# Side-chain swaps in a minibinder against a viral ACBP domain protein

The starting design is a 77-residue minibinder, modelled against an ACBP domain protein from unclassified viruses.

Target: MSSHTDLEIQTTFQRWVDYVKSVIHVKNDDYVIERDVLLDIYANYKQATEGDAPTKAPPVWDPKGRIKHNAWANLRGKSTRQAMLDYIYVVSEAYADGTKALAT

Starting design: QKSRRIRPRSEMTEEEREENRKEYREDAKIMISYYKNGEVSEEILAEGVKGYIGYFINVDSDDFLEIFAEVYREEVQ

In silico complex, binder last:
Amino acid sequence: MSSHTDLEIQTTFQRWVDYVKSVIHVKNDDYVIERDVLLDIYANYKQATEGDAPTKAPPVWDPKGRIKHNAWANLRGKSTRQAMLDYIYVVSEAYADGTKALAT
Amino acid sequence: QKSRRIRPRSEMTEEEREENRKEYREDAKIMISYYKNGEVSEEILAEGVKGYIGYFINVDSDDFLEIFAEVYREEVQ
């Protein structure tokens, strides 16, 4: 049983989403994150914000689209709540320095 | 194990950088070939480039954009 309200989960999820976007755009110039971790972050973000992946294959001209789509599709049936929790977990584990920043 | 999922970029070997650059070149060739063949518009190609460098994939944007420009010149111009 979760110890957090849906509002707390949504708020924490959005703070981590904003953090990740800021790090990606400013550059992870100092760090490289493993591809499977980034795909987990992407997939839970999409599952949390858009639900189950569409069954239609992504365009063949988008070479990264299939890899991203497959990661998202693997989460089919995962609830929005669980996807938010998993996103928070994966991001907080991957971005140890970000955890410290958010705590400040 | 999990603590090794993030590492300093300075730890990226030249072999890893070259492997990434080969991947970027192959992906750029794919994207540009659909444009060159008239299957996608210039706007769709530009959106594809934005998606390649702007989403949750550990892409070196400067390297990719340099390689993309090289392939574009070779294939289109």

The binder's N-terminal strand and flanking loops pair with the target's backbone from D30 to E34. Its first two helices meet the target's V60, W61, P63 and K64, and the loop after the second helix reaches toward the target's L38 and K68. All structures and effects on binding described here are computational predictions rather than measurements. Every swap is made in the binder.

## P8Y, G51P and Y52H

The predicted effect of P8Y, G51P and Y52H on binding is unfavorable. The variant cannot be placed reliably, so its contacts are unknown. Binder Y52 previously lay against the target's P63 and K64, and proline at 51 may distort the second helix. The starting design remains the best so far.

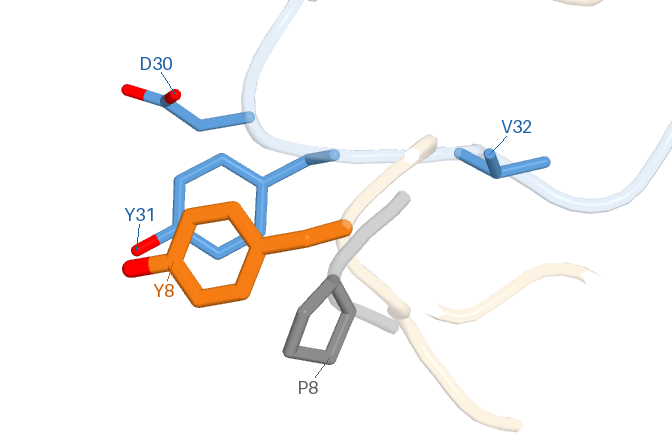
P8Y near target D30, Y31 and V32, with the variant laid onto the earlier pose (old side chain gray, new orange, target blue). Here and below, any dashes link polar atoms that lie close in one sampled model; some don't hold up in repeat predictions, and the text doesn't count them.

## M12L, V40I and Y55Q

With M12L, V40I and Y55Q, modelled engagement of the target intensifies. Binder L12 and I40 preserve nonpolar contacts with target V32 and W61, respectively, while Q55 grazes target K68. Binder M31 and Y52 lose target P63, so the contacts do not readily explain the gain. All three swaps are kept.

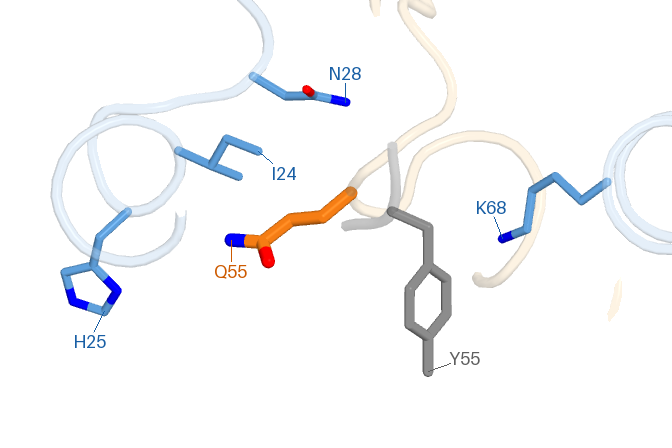
Y55Q with target I24, H25, N28 and K68.

## R5K, I32V and G48A

The R5K, I32V and G48A variant's affinity is estimated to exceed that of the best design so far. Binder K5 retains the backbone hydrogen bond to target E34 and contact with V37, and adds A94. Binder A48 brushes target W61 and may steady its own helix better than glycine; binder position 32 stays out of steady contact. All three carry forward.

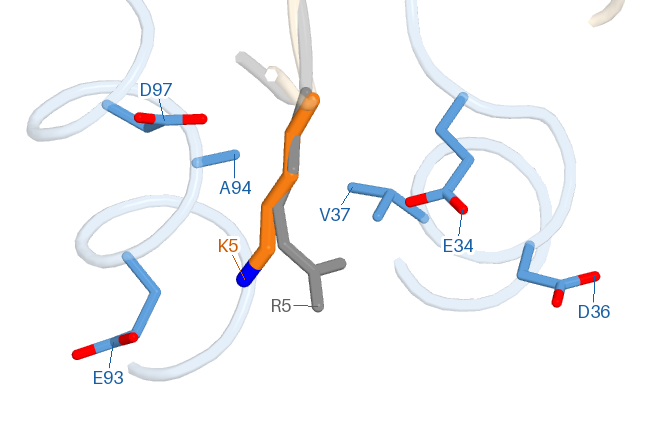
R5K with target E34, D36, V37, E93, A94 and D97.

## Y34H and F56D

With Y34H and F56D introduced, predicted affinity rises. Binder H34 meets target V60 and W61 as tyrosine did. Position 56 trades nonpolar contact with target L38 and Y42 for a salt bridge to K64, and binder Q55 gains a backbone hydrogen bond to target K68. These polar links plausibly help, and both swaps stay.

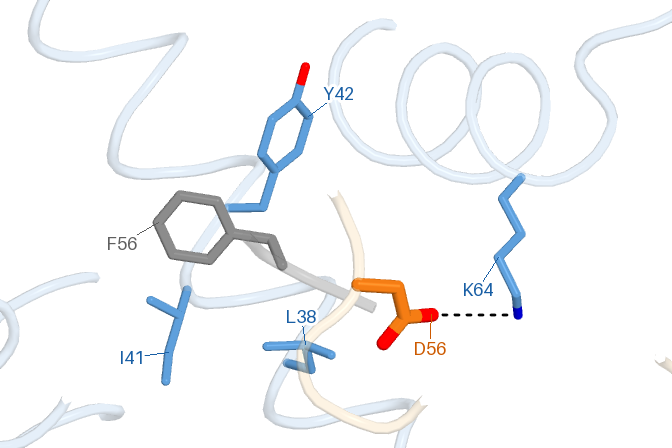
F56D with target L38, I41, Y42 and K64.

## E42L, I44E and Y52D

In the E42L, I44E and Y52D variant, computed recognition of the target is poorer. Binder position 44 loses target W61, whose ring probably suits isoleucine better than a carboxylate. Binder D52 still touches target K64, and L42 has no steady partner. Although binder D27 gains a salt bridge to K64, the swaps are dropped.

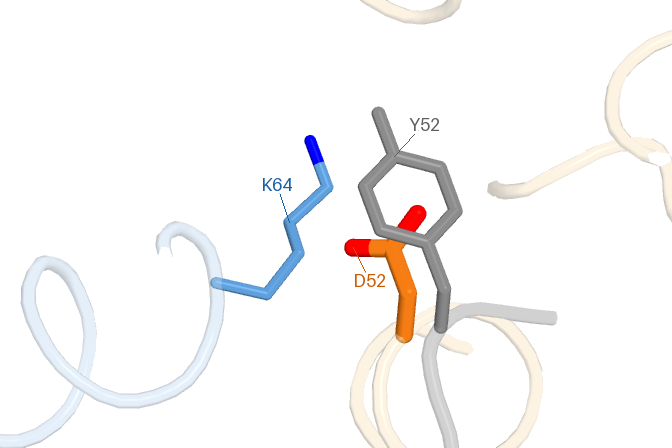
Y52D beside target K64.

## K5T, I40M and Y52W

K5T, I40M and Y52W together have an unfavorable predicted effect. The short binder T5 only skims the target, losing the backbone bond to E34 and contact with V37. That may outweigh new contacts from binder I30 and Q55, since M40 and W52 keep their respective target partners, W61 and K64. None is retained.

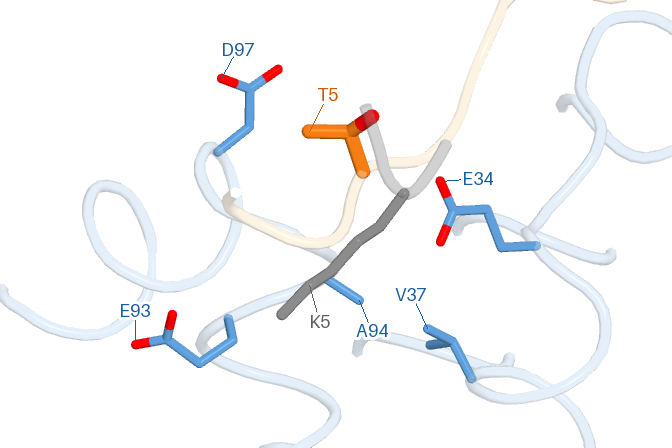
K5T with target E34, V37, E93, A94 and D97.

## K5R, L12E and D27E

Modelled engagement wanes sharply with K5R, L12E and D27E. No dependable pose emerges. Placing a charge where binder L12 covered target V32 is one possible cause; lengthening binder D27, which lay against target P63, is another. The swaps are discarded.

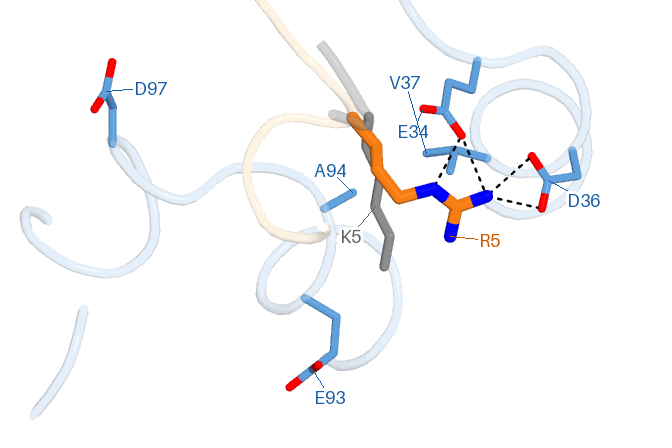
K5R with target E34, D36, V37, E93, A94 and D97.

## M31I, I57P and E75I

The M31I, I57P and E75I variant has a higher estimated affinity than the best design so far. Binder I31 and Y52 regain target P63, and Q55 adds a hydrogen bond to target D62 and contact with K64. Binder P57 keeps target N28 and exchanges I33 for L38, perhaps stiffening its own loop. I75 makes no steady contact. All three are adopted.

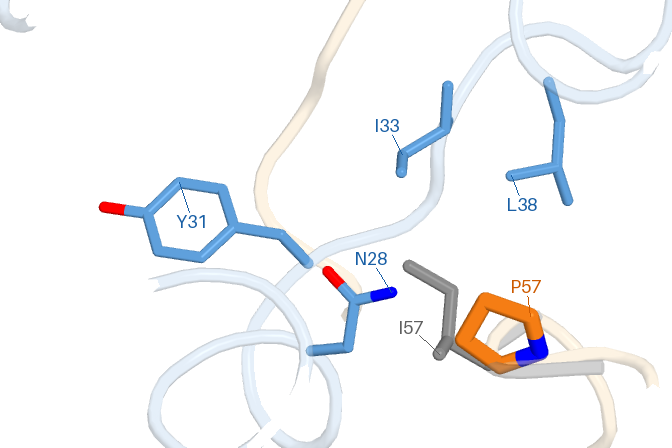
I57P with target N28, Y31, I33 and L38.

## L12A, I30N and N58G

With L12A, I30N and N58G introduced, predicted affinity falls steeply. The binder's placement becomes uncertain. Its L12 and N58 both touched target V32, and N58 hydrogen-bonded to the backbone of target I33, so shortening them may leave that strand unsupported. Binder I30 had only grazed the target. These swaps are set aside.

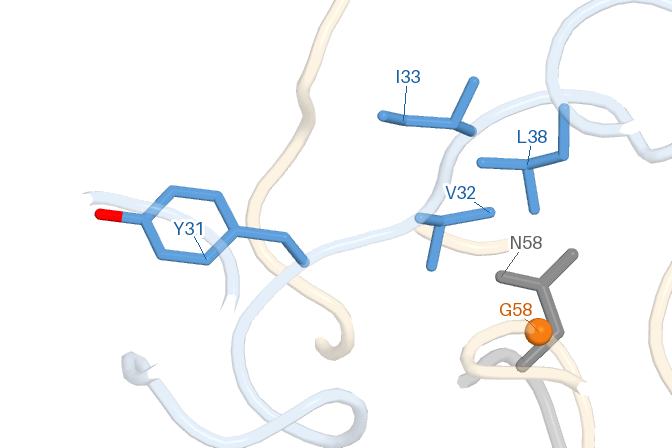
N58G with target Y31, V32, I33 and L38.

## K5R, L12M and Q55S

In the K5R, L12M and Q55S variant, computed recognition is weaker. Binder R5 gains salt bridges to target E34 and D36, and M12 still covers target V32. However, the shorter S55 loses target D62 and K64, while binder I31 and Y52 leave target P63. These losses may outweigh the added charge pairs, and nothing is kept.

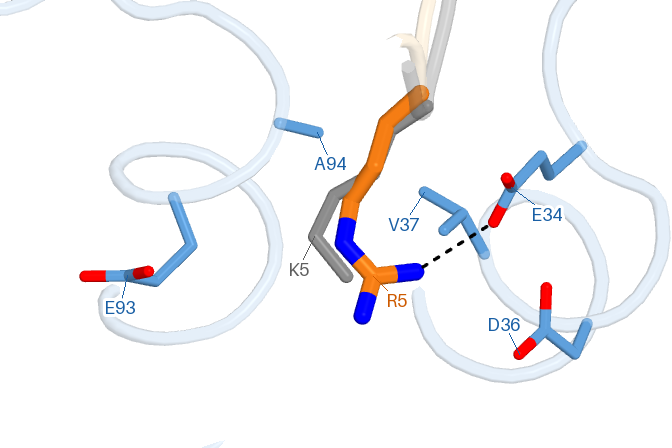
K5R with target E34, D36, V37, E93 and A94.

## D56E and N58D

The predicted effect of D56E and N58D is strongly unfavorable. Binder E56 shifts its salt bridge from target K64 to K68. D58 loses the bond to target I33's backbone, possibly because aspartate lacks asparagine's donor group, and rests against target L38 instead. Binder Q55 also loses target D62 and K64. Both swaps are rejected.

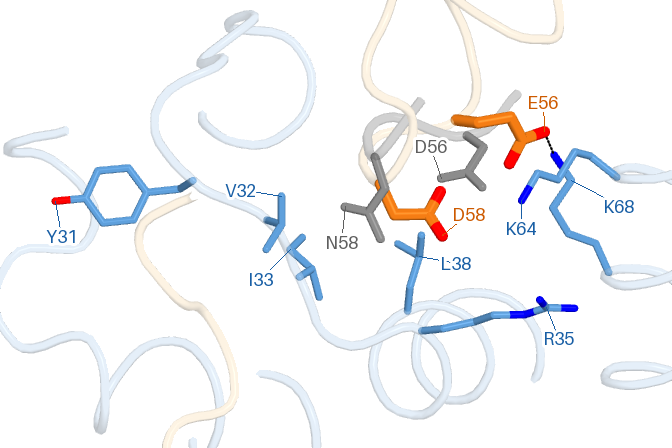
N58D and D56E with target Y31, V32, I33, R35, L38, K64 and K68.

## R4E, P8L and I40W

With R4E, P8L and I40W, modelled engagement weakens greatly. No trustworthy complex is available to explain why. Binder E4 might repel target E34, L8 replaces the proline against target Y31, and W40 might crowd target W61. The best design so far stands.

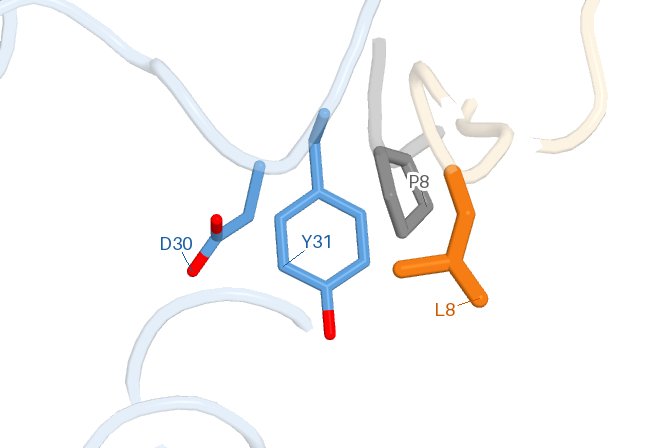
P8L beside target D30 and Y31.

## K5R, R9Y and E23P

Estimated affinity for the K5R, R9Y and E23P variant is far below that of the best design so far. Binder Y9 loses arginine's hydrogen bonds to the backbone of target N28 and D29, and R5 loses its bond to target E34. Proline at binder position 23 removes the salt bridges to target R35 and K64 and may bend the helix. None carries forward.

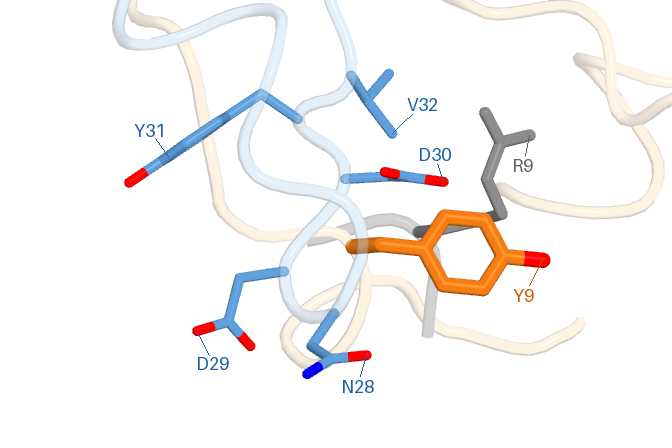
R9Y with target N28, D29, D30, Y31 and V32.

## R7M and R9K

With R7M and R9K introduced, predicted affinity falls. Both binder residues preserve their hydrogen bonds, and M7 adds nonpolar contact with target V32. Binder I31 loses target P63, but the local contacts offer no clear explanation. Both arginines stay.

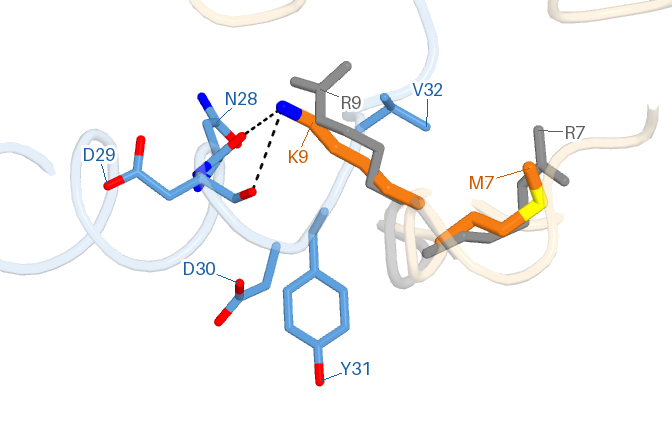
R9K and R7M with target N28, D29, D30, Y31 and V32.

## E23Y, D56Y and P57N

In the E23Y, D56Y and P57N variant, computed recognition is much poorer. The tyrosines remove the binder's salt bridges to target R35 and K64. Y56 turns toward target I24, L38 and Y42, and N57 bonds to target K64 and K68, apparently without compensating. Contacts with target D62 and P63 also recede. The swaps are dropped.

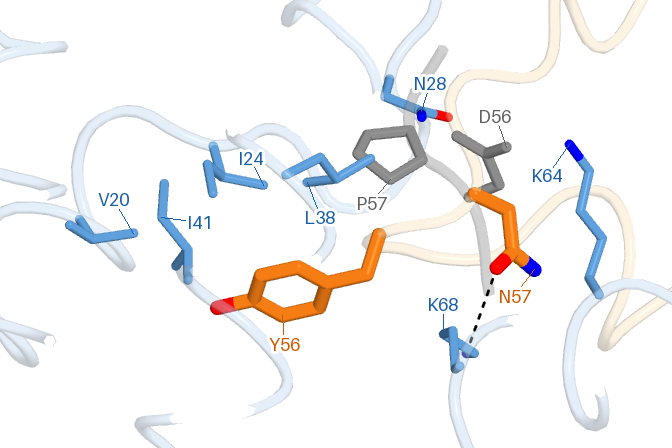
D56Y and P57N with target V20, I24, N28, L38, I41, K64 and K68.

## P8A and P57Y

P8A and P57Y are predicted to affect binding unfavorably. Binder A8 still meets target Y31, but Y57 loses target N28 and only brushes L38. Binder I31 and Y52 slip from target P63, suggesting that one or both prolines help position the binder. Neither swap is kept.

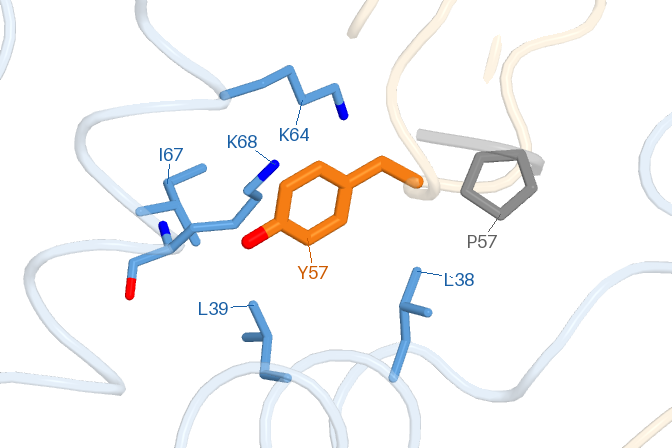
P57Y with target L38, L39, K64, I67 and K68, with the old binder laid onto the new pose.

## What the target wants from a binder

The overall best design carries M12L, V40I, Y55Q, R5K, I32V, G48A, Y34H, F56D, M31I, I57P and E75I. It is predicted to bind far better than the start, with a confidently modelled interface.

Final design: QKSRKIRPRSELTEEEREENRKEYREDAKIIVSHYKNGEISEEILAEAVKGYIGQDPNVDSDDFLEIFAEVYREIVQ

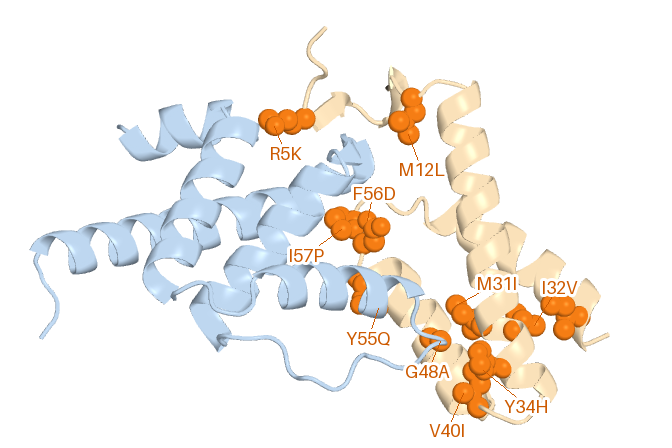
The final complex, with target pale blue, binder pale orange and side chains that differ from the start as orange spheres.

Because swaps came in groups, individual preferences remain inferences. Along the target's N28–E34 stretch, the predictions favor backbone pairing through binder K5, R7 and R9, further hydrogen bonds from R9 and the amide N58, and nonpolar cover from I6, P8 and L12.

Around target W61 and P63, they favor isoleucines at binder positions 31, 40 and 44, with rings at H34 and Y52. The target's R35 and K64 appear to suit the acidic binder E23, with D56 also pairing with K64. Binder Q55 is long enough to link target D62 and K68, and the compact P57 fits against target N28 and L38.

The predictions discourage charge at binder positions 12 and 44, shortening 5, 12 or 55, and losing the acid at 23 or the amide at 58. They also disfavor proline within the helices and every tested replacement of binder P8, Y52, D56 or P57.